The starting design is a 65-residue minibinder that rests two helices against its target, an HTH rpiR-type domain-containing protein from Mesoplasma.

Target sequence: MENFYEKLEYLSKGYVDSAYRNLSSSLLNSIGSGKFLKSKELAEECFVSESTITKFSKFLGFSGYRELLFHLKNDHDAFFALKKNAKNKSFQDLERWVETKENFIEKLSKELVKKEIVVNIFRSYQLTEVAELINMALLNLKIESRVLNHNNLFNGSKKNYNKRNINLIFFSGRDNDTLEMFVKKYEISLNKEDLKHNNFLIISERQKNKIDIKSNTITFTNDHSQFDRSMQIMMLFYNIRNKIQDK

Starting design: SRLKRLLLRLLRRVLGAQISDEEFDKALKKNNPDFDDDNEDNILPQFMFAALFFLFRIDKKGKLV

In silico complex, binder last:
Amino acid sequence: MENFYEKLEYLSKGYVDSAYRNLSSSLLNSIGSGKFLKSKELAEECFVSESTITKFSKFLGFSGYRELLFHLKNDHDAFFALKKNAKNKSFQDLERWVETKENFIEKLSKELVKKEIVVNIFRSYQLTEVAELINMALLNLKIESRVLNHNNLFNGSKKNYNKRNINLIFFSGRDNDTLEMFVKKYEISLNKEDLKHNNFLIISERQKNKIDIKSNTITFTNDHSQFDRSMQIMMLFYNIRNKIQDK
Amino acid sequence: SRLKRLLLRLLRRVLGAQISDEEFDKALKKNNPDFDDDNEDNILPQFMFAALFFLFRIDKKGKLV
């Protein structure tokens, strides 16, 4: 399972299966609220049988609803606990982190002002909103940019072979295989020397340790919340935007 | 507005906010009156400032305080 949260969002807006739409909508609401229903309660809520919930869970790549629910609860609990830590971070700590990334900022800024480029943004589910924000910011700077998502992967999205592709890869979270799956699906060479200047990664320490990467890479620390990581990306790109516009 | 909608999605999904569209709009207008979807030059700083404001106003239960 690449990213089951993106699959839940897709199914909640889809017209293929109303039972799966109802189930995915209910589970997405549960993630936001932290209120998770037992199998029987979910079945009643969504007007389905418990066997349908088991089939849905298996469709998402889990052995059954118990495993699906365990992952949803753990992700919610971890995310909520890290929210308290974000309140303890100062704006100065954020700026200090960014100051240690001057080499990354300089290299990316130089690539972003070149002609005939397209920026491809890949992100883990946890960084969806900030990735969309950065895409908007780049487009406002007249830099061609797009966020590649679950639908693009399934609809056969292609690299733009007529332009120099700059890949921004924002990966945070506990899903160990998602980065490797995105890289494989989009034919991104993280280890090819000729392409090392085109790949810019902001990833977890766990992801970095699993991949022999020759690209420009910076890491989140393990104690940063998802909100902190979103703010780090925002501040990083604020500095990149200023560098691009510096005359 | 696209920038407001993106901010509310971030608050709900990342901070666990349990606030209505109306509560969000009122709080944003009252406390970040210069927030402007059409200000292309300030997308990142105004989004970051508003996000920080809500970080300090959303409690453990996701309620605006």

On helix 1 of the binder, Arg9 and Arg13 form salt bridges with an acidic patch made of the target's Glu129 and Glu132. Leu6 and Leu10 pack beside them, while Val14 and Leu15 reach target Phe227. Helix 3 lays Leu44, Phe47, Met48, Ala51, Leu52 and Leu55 across a largely hydrophobic target surface that includes Phe91, Leu133, Phe227, Met231, Met234 and Tyr238. Binder loops add contacts around the edges.

Structures and effects here are computed rather than measured, with each effect resting on how a predicted interface is rated.

The first trial is P45E, at a helix 3 proline that lies against target Tyr238. Predicted affinity rises, and this variant becomes the working design, against which edits are compared until another surpasses it. The glutamate keeps the Tyr238 contact and adds a salt bridge to target Arg241. That charge pair is a plausible reason, although nearby contacts also rearrange, with binder Ile43 moving onto target Met136 and Ala137.

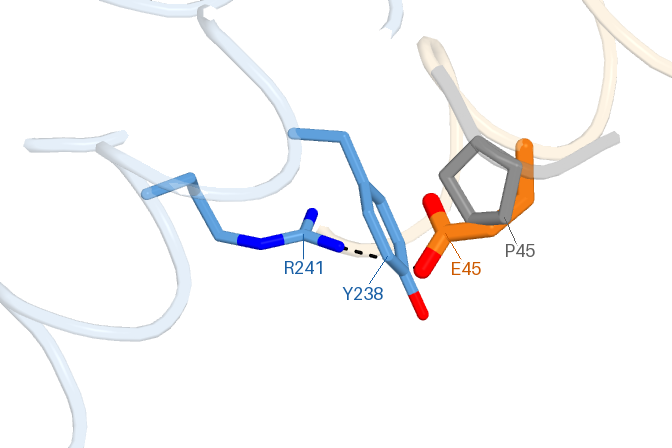
P45E is shown with the old side chain in gray, the new one in orange, and target Tyr238 and Arg241 in blue. In every panel, a dashed line is a polar contact in that particular model; the description keeps to bonds found in a majority of the models.

In helix 1, V14E replaces a valine that touches the target's Gln226 and Phe227. The edit is computed to be unfavorable, so the valine stays. Glu14 keeps both contacts and even forms a hydrogen bond to target Ser230, but it sits close to target Glu129, and binder Arg13 loses its hydrogen bond to the backbone of target Tyr125. Repulsion between the two carboxylates probably outweighs the new bond.

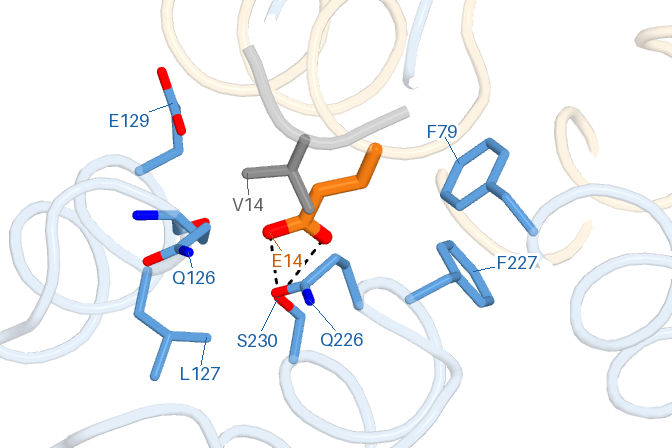
V14E appears among target residues including Glu129, Gln226, Phe227 and Ser230.

Binder Arg9 leans on target Glu129 and forms salt bridges with both Glu129 and Glu132. The next trial, R9L, gives a large predicted loss. The leucine only grazes Glu129, the binder shifts, and Arg13 again lets go of the target backbone. A shorter, uncharged side chain seems a poor substitute where two acids need a partner.

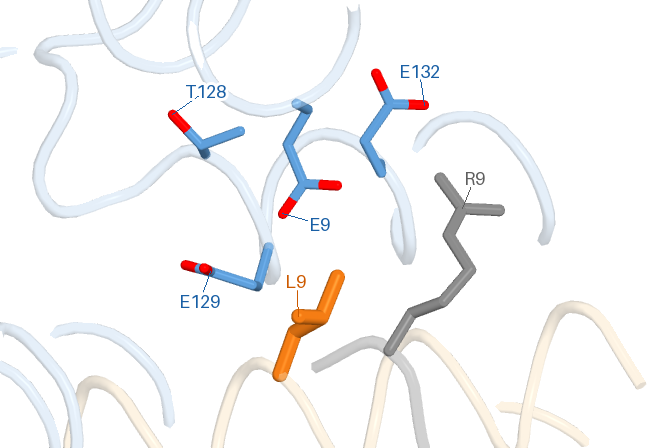
R9L is drawn with target residues including Thr128, Glu129 and Glu132.

L6R puts an arginine one turn away, in place of a leucine packed against target Glu129, Glu132 and Leu133. Predicted affinity falls sharply. The variant cannot be placed on the target with confidence, so there are no new contacts to interpret. One inference is that Leu6 covers Leu133 and the hydrocarbon stems of the glutamates, and that a charge fits badly there despite the acids nearby.

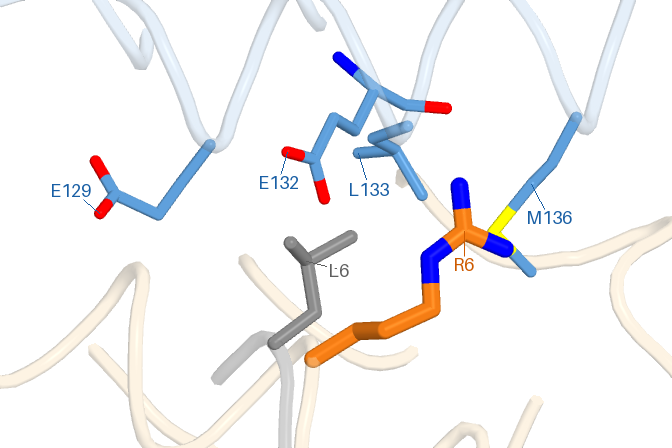
L6R is laid onto the working design's pose, beside target Glu129, Glu132, Leu133 and Met136.

With R9Y, the arginine that bridges the two target glutamates becomes an aromatic residue. This is expected to reduce affinity greatly, and no reliable binding pose emerges. Tyrosine can donate a hydrogen bond, but like leucine it has no positive charge, which suggests that charge matters at this position.

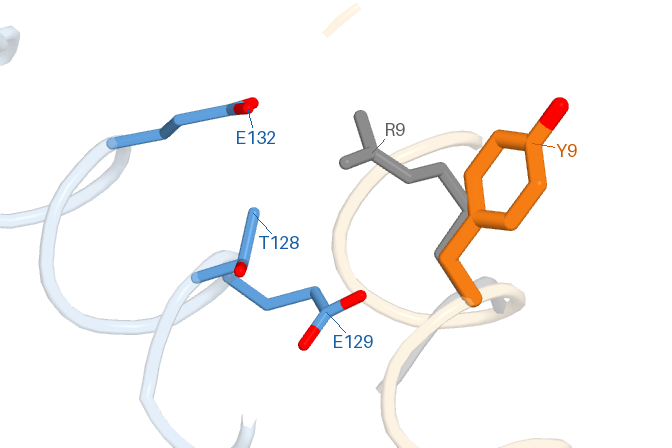
R9Y is overlaid on the working design's pose, near target Thr128, Glu129 and Glu132.

L6Y tries the same aromatic side chain in place of the leucine contacting target Glu129, Glu132 and Leu133. The result is a large predicted loss, and the binder's placement is uncertain. Arginine and tyrosine are both bigger and more polar than leucine, so either property could be responsible. The working design still carries only P45E.

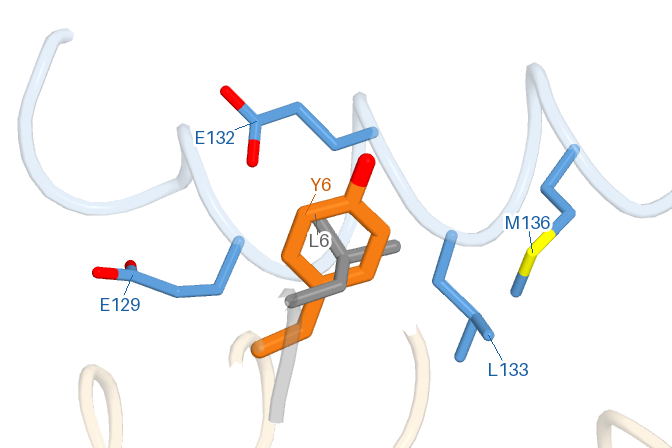
L6Y is shown with target Glu129, Glu132, Leu133 and Met136.

L10F changes a helix 1 leucine that, in the working design, touches target Glu129 and Phe227. Predicted affinity rises sharply, and the edit is carried forward. The ring keeps both contacts and extends to target Ser230 and Met234, probably filling space that leucine leaves open. Binder Leu44 and Leu52 also gain contacts, with target Tyr238 and Phe227 respectively. The added packing appears to outweigh two polar losses, the salt bridge from binder Arg9 to Glu129 and the hydrogen bond from Arg13 to the target backbone.

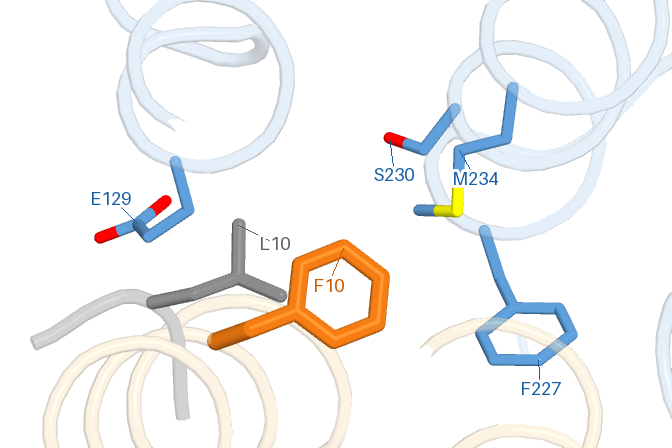
L10F is drawn with target Glu129, Phe227, Ser230 and Met234.

F10Q exchanges that ring, with its contacts to target Glu129, Phe227, Ser230 and Met234, for a flexible amide. It is computed to be strongly unfavorable, and the complex has no dependable pose. Glutamine offers less nonpolar surface, and its amide is likely costly to bury without well-placed hydrogen-bond partners.

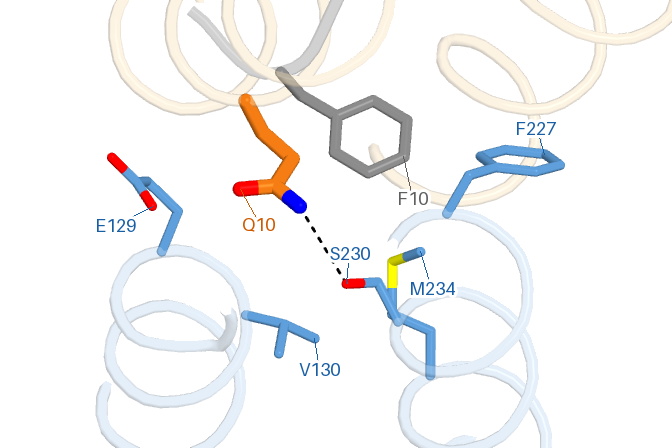
F10Q appears beside target Glu129, Val130, Phe227, Ser230 and Met234.

The next trial pairs F10L, at the same site, with Q18R, at a loop glutamine that touches target Ser33. Together they bring a large predicted loss. Leu10 reaches only target Glu129 and Phe227, Arg18 finds no lasting partner, and binder Leu44 slips off target Phe237 and Tyr238. The polar contacts given up with L10F return, apparently without compensating. The earlier single edit at position 10 points to removal of the ring as the likely main cause, though Q18R is not tested alone.

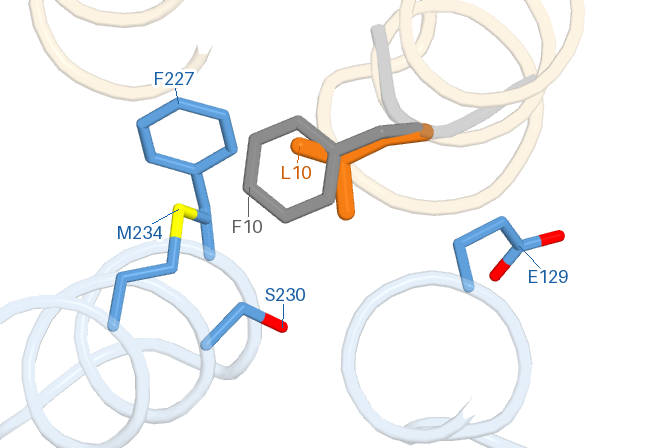
F10L is shown with target Glu129, Phe227, Ser230 and Met234, the old binder laid onto the new pose.

R13L and L44N alter both helices at once. Binder Arg13 packs against target Tyr125 and Gln126 and pairs with Glu129, while binder Leu44 sits among target Leu133, Ala137, Phe237 and Tyr238. Predicted affinity falls steeply, and the variant has no trustworthy placement. Removing a salt bridge and putting an amide into a hydrophobic site could each do harm, and this trial cannot separate them.

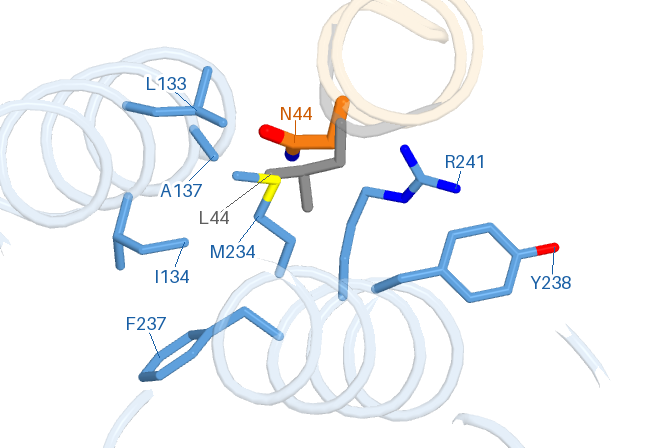
L44N is laid onto the working design's pose, among target residues including Leu133, Ala137, Phe237 and Tyr238.

F49K replaces a helix 3 phenylalanine that rests against target Phe91. Predicted affinity is essentially unchanged, and the working design stays as it is. Lys49 makes no consistent contact, while elsewhere binder Arg9 regains its salt bridge to target Glu129 and binder Leu55 leaves target Lys87. The ring seems dispensable, perhaps because binder Met48 also covers Phe91.

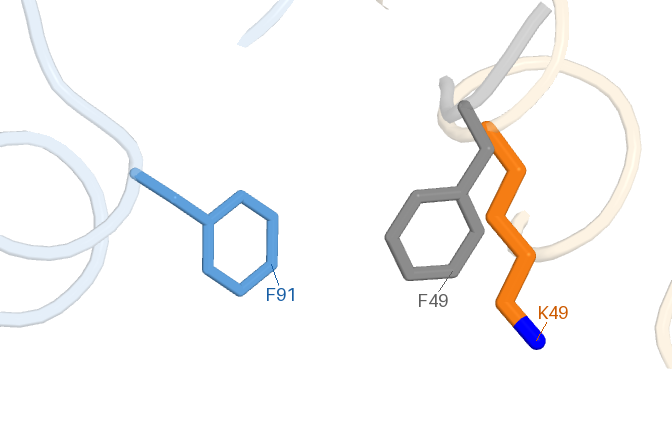
F49K is drawn next to target Phe91.

Q18K returns to the loop glutamine beside target Ser33. The edit is computed to be about neutral and is not kept. The lysine does not settle against the target, the pose shifts, and binder Leu55 loses touch with target Lys87. The Ser33 contact therefore probably contributes little.

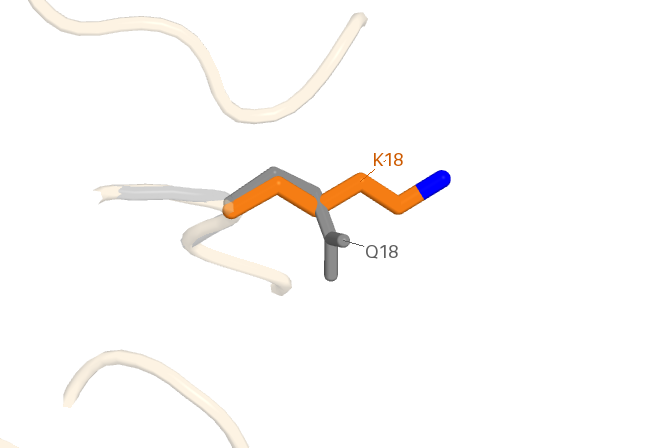
Q18K is shown with the old binder laid onto the new pose, and no target residue is near enough to draw.

Binder Glu40, also in a loop, packs against target Asn140 and makes a backbone hydrogen bond with it. After the edit E40I, predicted affinity holds roughly level, so the glutamate remains. Isoleucine preserves both interactions. A bond made through the backbone need not depend on the side chain, which may explain why such different residues serve equally well.

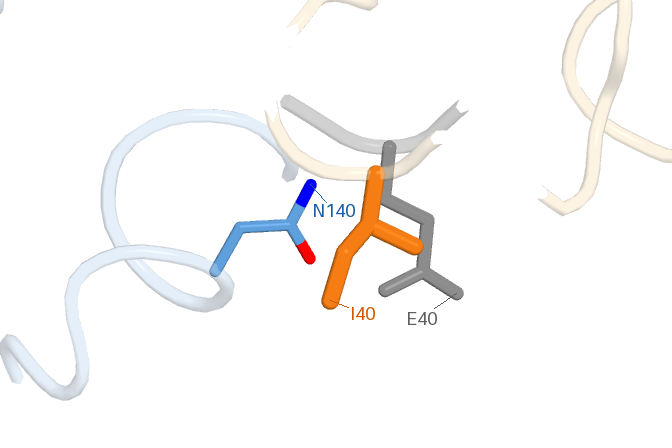
E40I appears with target Asn140.

Another trial combines R9Y with M48Y. In the working design, Arg9 touches target Glu129 and pairs with Glu132, and Met48 nestles among target Phe91, Met231, Met234, Met235 and Tyr238. The pair is expected to reduce affinity substantially. Tyr9 still touches Glu129 but cannot form the salt bridge, and Tyr48 loses Phe91 and Met234. A rigid ring may follow this surface less well than methionine does. However, R9Y alone gives a large predicted loss in an earlier background, so the share due to M48Y is unknown.

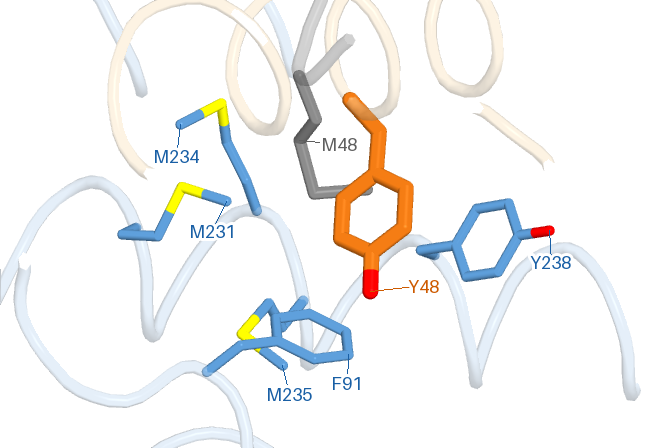
M48Y is drawn among target Phe91, Met231, Met234, Met235 and Tyr238.

F49K and F56K together replace two helix 3 phenylalanines, which touch target Phe91 and Lys87 respectively. The outcome is a predicted gain, and both edits enter the working design. Lys49 now lies against Phe91, whereas Lys56 merely brushes target Lys89. Binder Arg9 recovers its salt bridge to target Glu129, binder Ala51 reaches target Met231, and binder Glu45 trades its salt bridge with target Arg241 for contact with Phe91. Since F49K alone is about neutral, the gain may come from F56K or from the combination. The lysines' own contacts do not explain it.

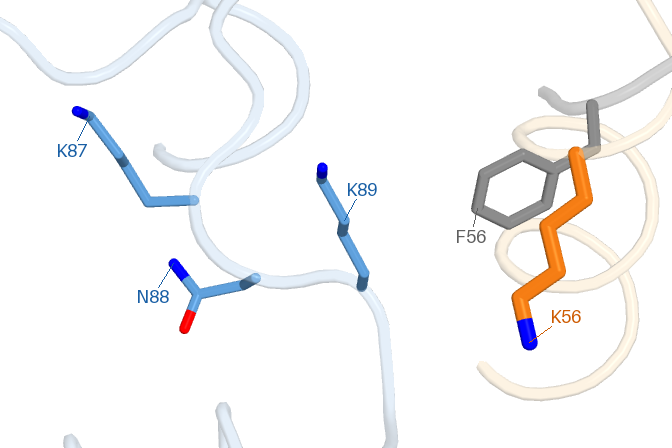
F56K is shown near target Lys87, Asn88 and Lys89.

The best design of the series carries P45E, L10F, F49K and F56K. Its interface is modelled with confidence, and it shows a large predicted gain over the start.

Final design: SRLKRLLLRFLRRVLGAQISDEEFDKALKKNNPDFDDDNEDNILEQFMKAALFFLKRIDKKGKLV

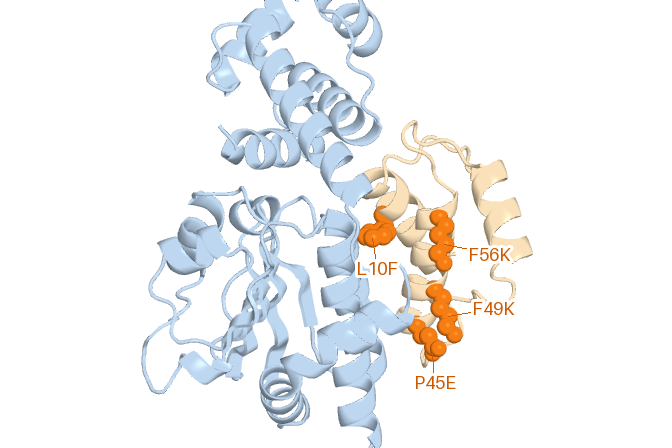
The whole final complex has the target in pale blue and the binder in pale orange, with side chains that differ from the start as orange spheres.

Against this target, the predictions favor a binder that combines close hydrophobic packing with positive charge facing the target's Glu129 and Glu132. On binder helix 1, position 10 does best with phenylalanine, which reaches target Phe227, Ser230 and Met234, and position 6 prefers leucine to the larger, more polar residues tried. Position 9 favors arginine, and Arg13 probably helps in the same way, although it is never edited alone.

On helix 3, Leu44 and Met48 sit at the heart of the modelled hydrophobic contact, and the predictions support keeping them, with the caution that the evidence comes from paired edits. Glutamate is favored over proline at position 45, and a pair of lysines over the phenylalanines at 49 and 56. Loop positions 18 and 40 tolerate the single edits tried. The predictions argue against an acid at binder position 14, an uncharged residue at 9, a bulky polar one at 6, and a smaller or polar one at 10.